# Editing a minibinder against a rubrerythrin diiron-binding domain protein

The target is a rubrerythrin diiron-binding domain-containing protein from Chlorobiaceae.

Target sequence: MKKNLSDILHESIELELNISRLYTLFHDLYPEDEELWWQLAIEERNHAALLRYEKSNQQNGCSLAEGFLAPDLEGIREANSLVITLIERFGDNCPPREEAFSTALEIENSIGEAHYQAFLDSDEGHSVADELFRQLNQGDKDHARRIEAYVASHTHTMEELM

Starting binder: MKYKKKVLPNNIIEVEIPALTLGDDVMLVIIVEDEFGTVKFVSVFKENGKYYIFAKGFNLTPEMVKKIVEMAVEALEEVDEEEKNQ

Modelled complex:
């Protein structure tokens, strides 16, 4: 399964980079929300950097502990294809900003990064890899919460102005 | 070495360093152990001509930032030299 793990890490890196590209596009398309999208885009780049570090660590003979639950490779590939399609769709026509929020929430709640939770459910983590995946999983939970809070704050404000 | 820095929310530090390399796929990860023995990650990556230091979960002192920037510049220069010599 070491071959499958390398492919999983490769696709996970690509997924994080593609999500970062999507959020960068949202930053460009929706200037009133630019701080939100830019911060999220940078944080997805950080996720890719951590995964690239782990992939390099695997190539140097430092493998993940046995019993680590491997992510679903085909699911990650499907998620990548979806994100690429979203980049094209938003780039070709500029949907309402509300659609960017719902798209990002779907991404954060359902794609790719949720599989890091299975790693956190394994034996107690004392390794650098355990902390790496803990940080990735916490990022996912933080992102969805932050987008929901952002929308709630701005939707409430808009209703009051009306 | 001179650099400009900007602290962003969520422990992101944006650092502007004179361009030494090309490409947006340059990434480094530095493993840091705090005084309590807790492992933390500092990632350094380039995006749109700027460098970002991401240090979630702890505060970087100015001395740490200076050292991180020096380490990152040195490491990136080594990567560039290896690519040219291939």
């Amino acid at each position: 399964m070491k071959k499958n793990l390398s492919d999983i890490l490769h696709e996970s890196i690509e997924l994080e980079l593609n999500i970062s590209r999507l959020y960068t596009l949202f930053h460009d398309l929706y200037p009133e929300d630019e701080e939100l999208w830019w911060q999220l885009a940078i944080e997805e780049r950080n996720h890719a950097a951590l995964l690239r570090y782990e992939k390099s660590n695997q190539q140097n003979g430092c493998s993940l502990a046995e019993g680590f639950l491997a992510p679903d490779l085909e699911g990650i590939r499907e998620a990548n294809s979806l994100v690429i399609t979203l980049i094209e769709r938003f780039g070709d026509n500029c949907p309402p900003r509300e659609e960017a929020f719902s798209t990002a929430l779907e991404i954060e709640n359902s794609i790719g990064e949720a599989h890091y939770q299975a790693f956190l459910d394994s034996d107690e983590g004392h390794s650098v890899a355990d902390e790496l995946f803990r940080q990735l999983n916490q990022g996912d939970k933080d992102h969805a919460r932050r987008i929901e809070a952002y929308v709630a704050s701005h939707t409430h404000t808009m209703e009051e102005l009306m | 070495m001179k650099y400009k820095k900007k602290v962003l929310p969520n422990n992101i530090i944006e650092v502007e360093i004179p361009a030494l390399t090309l490409g947006d796929d340059v990434m480094l990860v530095i493993i840091v152990e705090d005084e309590f023995g807790t492992v933390k990650f500092v990632s350094v990556f380039k995006e749109n001509g700027k460098y970002y230091i991401f240090a979630k979960g702890f505060n970087l002192t100015p001395e740490m930032v200076k050292k991180i920037v020096e380490m990152a510049v040195e490491a990136l220069e080594e990567v560039d030299e290896e690519e040219k010599n291939q």

Every structure and change in binding described here is a prediction, not a measurement.

## Candidate 1: F41R

The starting binder is the first template, the running best against which candidates are compared. F41R makes its aromatic Phe41, on strand 4, positively charged. This template has no reliable bound pose, so its contacts are unknown.

Carrying F41R, the binder is predicted to bind less well than the template. Its pose is also uncertain, so no contact explains the loss.

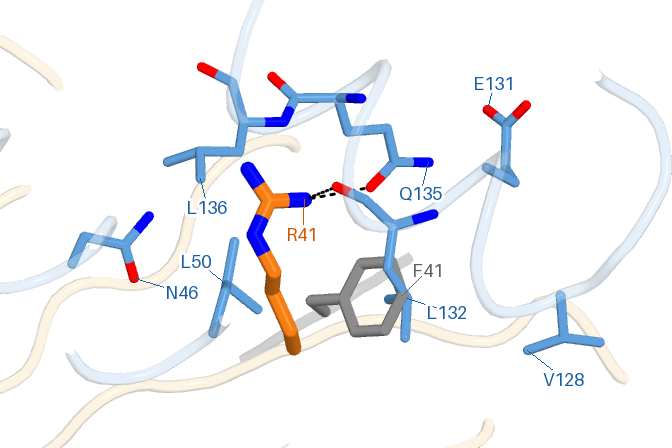
F41R near target Leu50, Val128 and Leu132, with the old side chain gray, the new one orange and target residues blue. Dashes in these pictures mark polar contacts in a single prediction; the description keeps to bonds found in a majority of the models.

## Candidate 2: N10T, F41I and Y52H

These edits replace the binder's Asn10 in a loop, Phe41 on strand 4 and Tyr52 on strand 5, none with known partners. What they do, basically, is reduce predicted binding. No trustworthy interface emerges, and the template stays.

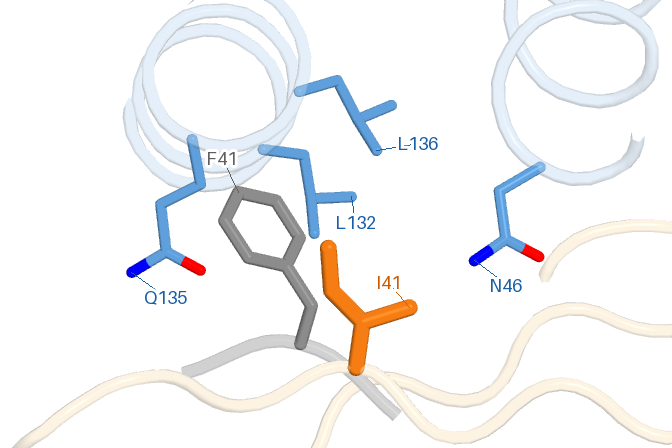
F41I in an overlay of the two binders, near target Asn46, Leu132 and Leu136.

## Candidate 3: D24G

D24G removes the acidic side chain of Asp24, a binder loop residue whose contacts are unknown. The variant is predicted to bind about as well as the template, which is kept. Gly24 makes no lasting contact with the target, which may explain why.

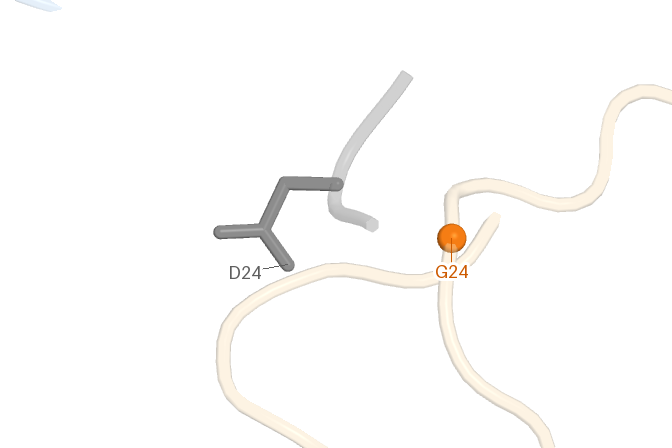
D24G in an overlay, with no target residue close enough to draw.

## Candidate 4: E14D, D25G and K46T

Three charged binder residues without assigned partners change: Glu14 on strand 2, Asp25 in a loop and Lys46 on strand 4. Should these edits be adopted, the target is expected to be held about equally tightly. The pose remains unresolved, and they are set aside.

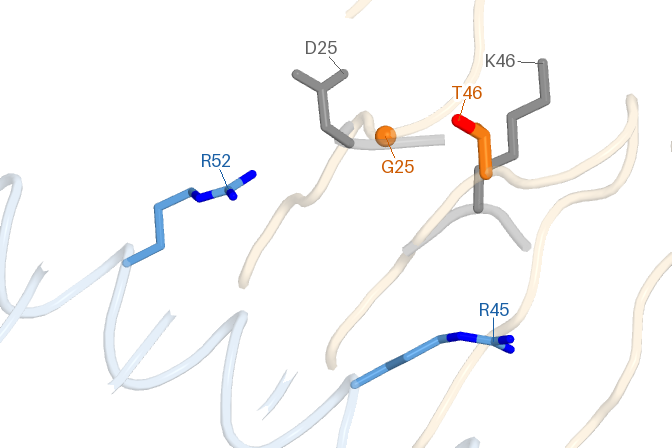
D25G and K46T with target Arg45 and Arg52.

## Candidate 5: K56R

Binder loop residue Lys56, its partners unknown, becomes arginine and stays positive. All told, the variant's modelled binding is much the same. Arg56 forms a salt bridge with target Asp142, but exposed charge pairs often gain little over contact with water. The template keeps lysine.

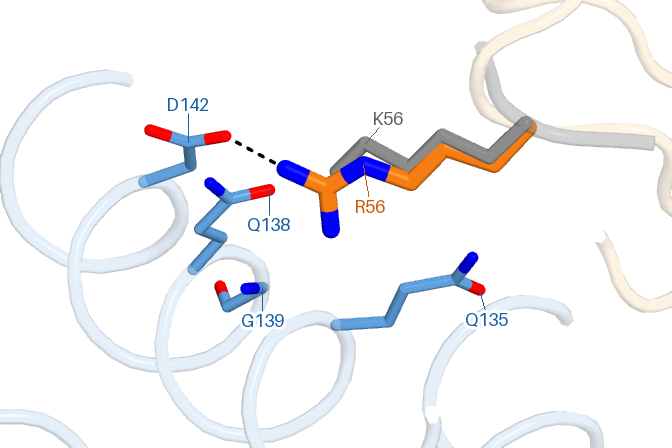
K56R with target Gln135, Gln138, Gly139 and Asp142.

## Candidate 6: N10W, F45M and K46D

The binder's Asn10 grows bulky, while on strand 4 Phe45 loses its ring and Lys46 reverses charge. None has established contacts. With these edits, the binder is impaired in predicted binding relative to the template. Without a dependable pose, the cause stays open.

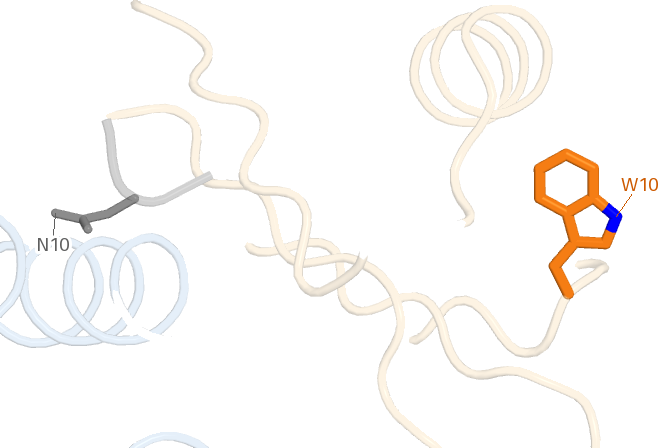
N10W in an overlay, with no target residue within drawing range.

## Candidate 7: F45Y and Y52F

The binder's Phe45 gains a hydroxyl and Tyr52 loses one; neither has known partners. What this pair does is lower computed binding. The changes are chemically small, but no reliable pose shows which is responsible.

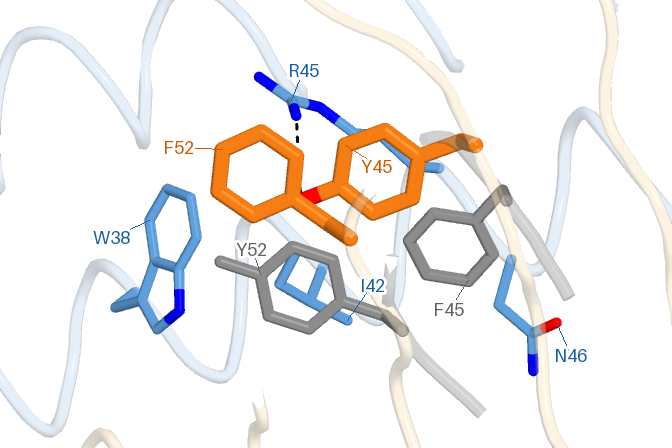
F45Y and Y52F with target Trp38, Ile42, Arg45 and Asn46.

## Candidate 8: I12R

Hydrophobic Ile12, on binder strand 2 and without assigned contacts, becomes arginine. The variant is expected to bind less avidly than the template. A long, charged side chain may suit this position poorly, though the pose is too uncertain to say why.

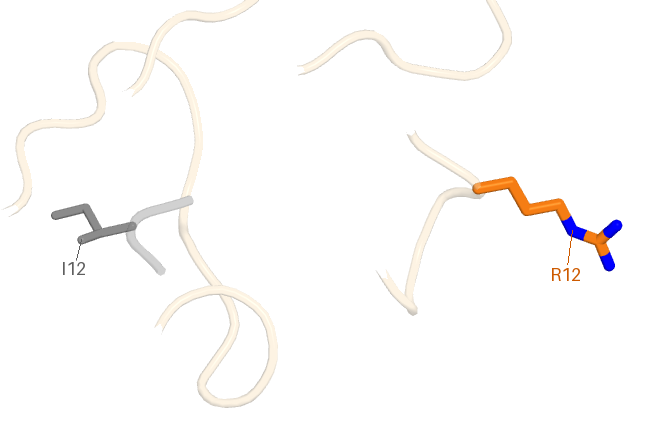
I12R in an overlay, with no target residue near enough to show.

## Candidate 9: N10E, V29F and S43P

These edits alter the binder's Asn10, Val29 on strand 3 and Ser43 on strand 4, all with undetermined contacts. Should they be adopted, the target is predicted to be held more weakly. The binder cannot be placed reliably, leaving the loss unexplained.

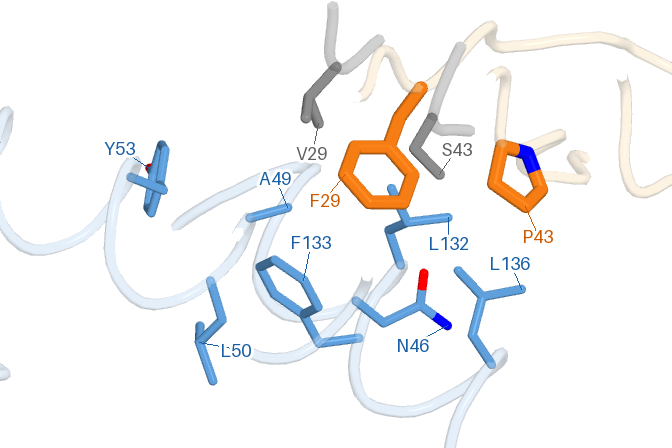
V29F and S43P with target Asn46, Ala49, Leu50 and Tyr53.

## Candidate 10: E14Y, F41H and Y52N

The binder's Glu14 turns aromatic, while Phe41 and Tyr52 become smaller and more polar. Their original partners are unknown. All told, the variant is computed to bind more weakly. Losing hydrophobic surface could matter, but no credible pose confirms it.

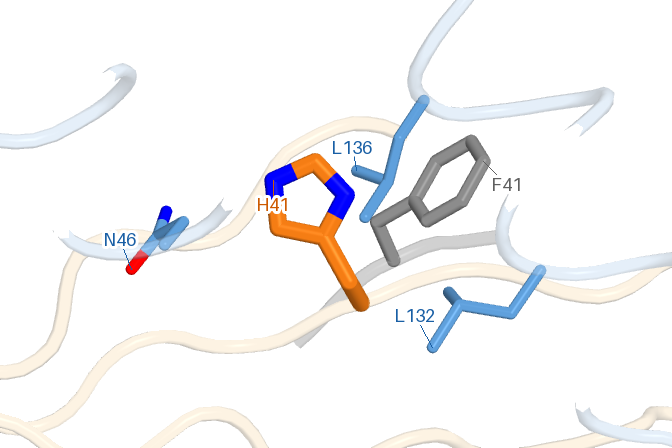
F41H in an overlay, near target Asn46, Leu132 and Leu136.

## Candidate 11: V39P and F41P

Prolines replace Val39 and Phe41 on binder strand 4, neither of which has known contacts. Carrying both, the binder is greatly improved in predicted binding and becomes the template.

There is now a well-defined pose. Pro39 rests against target Val128, and Pro41 nestles among target Leu50, Val128, Glu131 and Leu132. Proline's compact, nonpolar ring restricts the backbone, so the pair may shape this stretch to fit a largely hydrophobic patch. Neither edit is tested alone, so the credit stays with the pair.

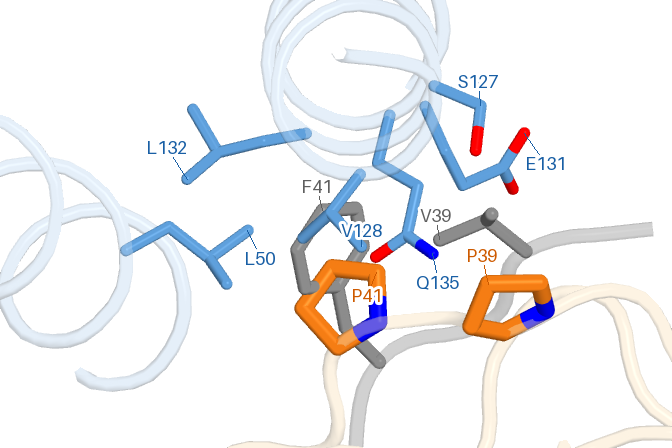
V39P and F41P with target Leu50, Val128, Glu131 and Leu132.

## Candidate 12: S43A, E47Q and Y52F

In the template, Ser43 hydrogen-bonds to target Asn46. Glu47, also on strand 4, touches target Trp38 and forms a salt bridge with target Arg45, while Tyr52 lies against target Trp38 and Ile42. What the edits do, basically, is leave predicted binding as it was, so they are not kept.

Ala43 still touches target Asn46, and Phe52 preserves the ring's packing. Gln47 trades the salt bridge for a hydrogen bond to target Thr24, and binder Lys56 loses a backbone hydrogen bond to target Gln135. Retained packing and the new bond may cushion the losses.

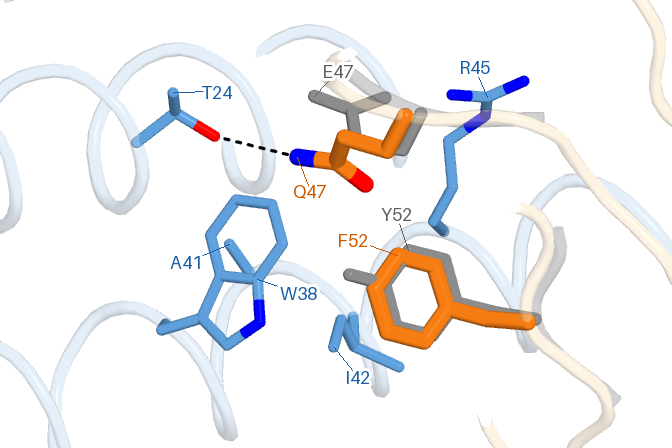
E47Q and Y52F with target Thr24, Trp38, Ile42 and Arg45.

## Candidate 13: M27E

Met27, on binder strand 3, lies against target Ala48, Ala49 and Arg52. The M27E variant is predicted to bind more avidly than the template, and replaces it.

Glu27 keeps contact with target Ala49 and forms salt bridges with target Arg45 and Arg52. A negative charge probably suits these neighbouring arginines better than neutral methionine does. Elsewhere, binder Ile12 meets target Glu43, and binder Tyr52 gains a hydrogen bond to target Trp38.

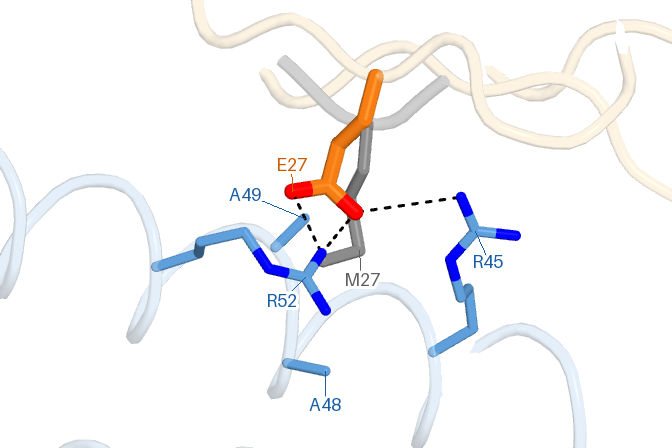
M27E with target Arg45, Ala48, Ala49 and Arg52.

## Candidate 14: I12S, P41I and F45D

Binder Ile12 touches target Ile42 and Glu43, Pro41 occupies the patch around target Val128, and Phe45 covers target Ile42, Arg45 and Asn46. Should these edits be adopted, the target is expected to be held far more weakly.

The binder no longer has a reliable pose. Two hydrophobic side chains turn polar and a backbone constraint disappears, and any of these could contribute. The template stands.

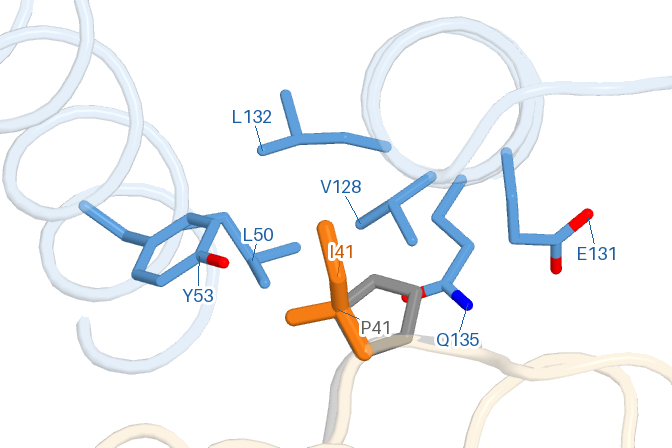
P41I in an overlay, near target Leu50, Val128, Glu131 and Leu132.

## Candidate 15: T38I, N48R and F54V

Binder Thr38, on strand 4, has no consistent partner. Loop residue Asn48 touches target Trp38, and Phe54, on strand 5, meets target Ile42, Glu43 and Asn46. All told, the variant is predicted to bind more strongly, and all three edits enter the template.

Arg48 stays against target Trp38 and adds a salt bridge to target Asp28. Ile38 only grazes target Ser127, and Val54 retains just target Asn46. Binder Pro9 swaps a backbone hydrogen bond for packing against target Gln39, binder Asn10 hydrogen-bonds to that glutamine, and binder Glu47 reaches target Ile42. The new charge pair or a subtly adjusted fit may explain the gain, but no edit is isolated.

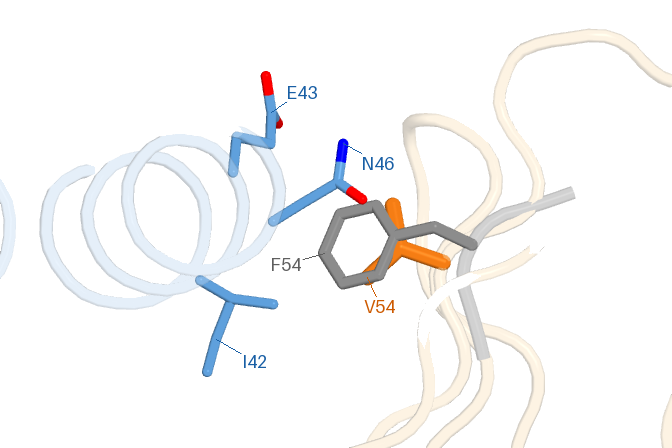
F54V with target Ile42, Glu43 and Asn46.

## Candidate 16: S43L

Leucine replaces binder Ser43, which hydrogen-bonds to target Asn46. Carrying S43L, the binder is severely impaired in predicted binding, so serine stays.

Leu43 touches target Ala49 instead. Alanine also lacks the hydrogen bond yet is tolerated in candidate 12, alongside other edits, so leucine's bulk is the likelier problem.

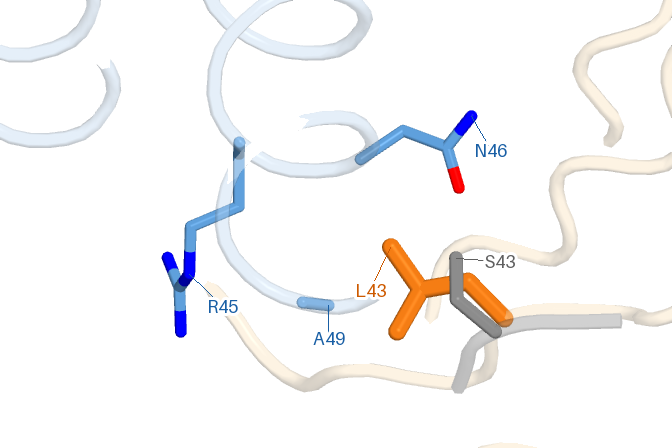
S43L with target Arg45, Asn46 and Ala49.

## Candidate 17: F45R

Arginine replaces binder Phe45, whose ring lies across target Ile42, Arg45 and Asn46. What F45R does is sharply reduce predicted binding, and it is dropped.

The pose becomes uncertain. The edit probably sacrifices hydrophobic packing while bringing a positive charge close to target Arg45.

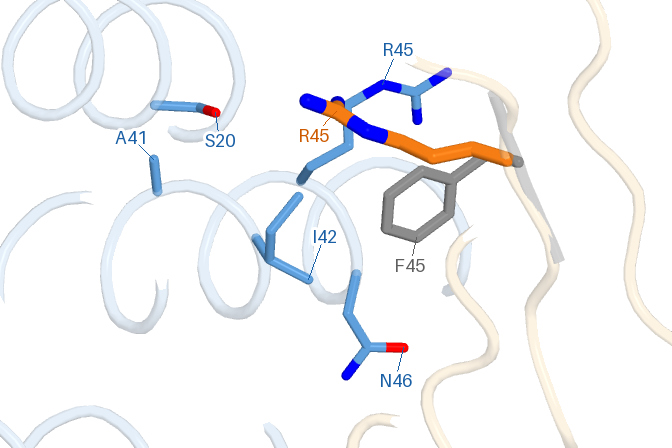
F45R in an overlay, near target Ile42, Arg45 and Asn46.

## What this target wants from a binder

The best design is candidate 15, which carries M27E, T38I, V39P, F41P, N48R and F54V and is predicted to bind far better than the start.

Final binder: MKYKKKVLPNNIIEVEIPALTLGDDVELVIIVEDEFGIPKPVSVFKERGKYYIVAKGFNLTPEMVKKIVEMAVEALEEVDEEEKNQ

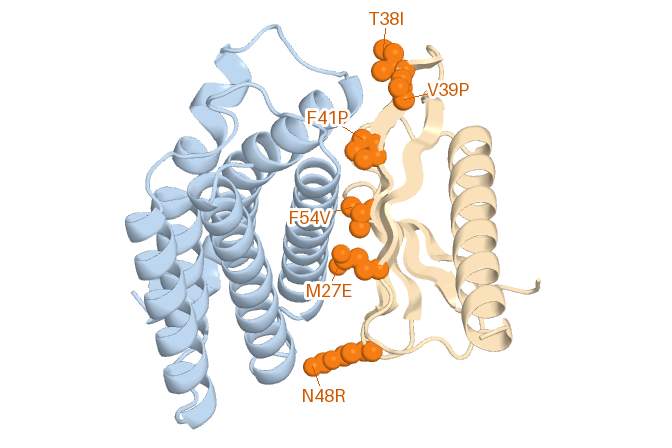
The final complex, with the target pale blue, the binder pale orange and side chains that differ from the start as orange spheres.

The predictions favor an interface built around binder strand 4, lying against the target's helices. Prolines at 39 and 41, as a pair, suit the patch around target Val128. Position 43 appears to need a small side chain facing target Asn46, while aromatic Phe45 and Tyr52, with hydrophobic Ile12, cover target Ile42.

Around this packing, they favor complementary charges: binder Glu27 beside target Arg45 and Arg52 and, less certainly, binder Arg48 beside target Asp28. They disfavor bulk at binder position 43 and arginine at 12, 41 or 45. An extra salt bridge does not guarantee better predicted binding, as K56R shows.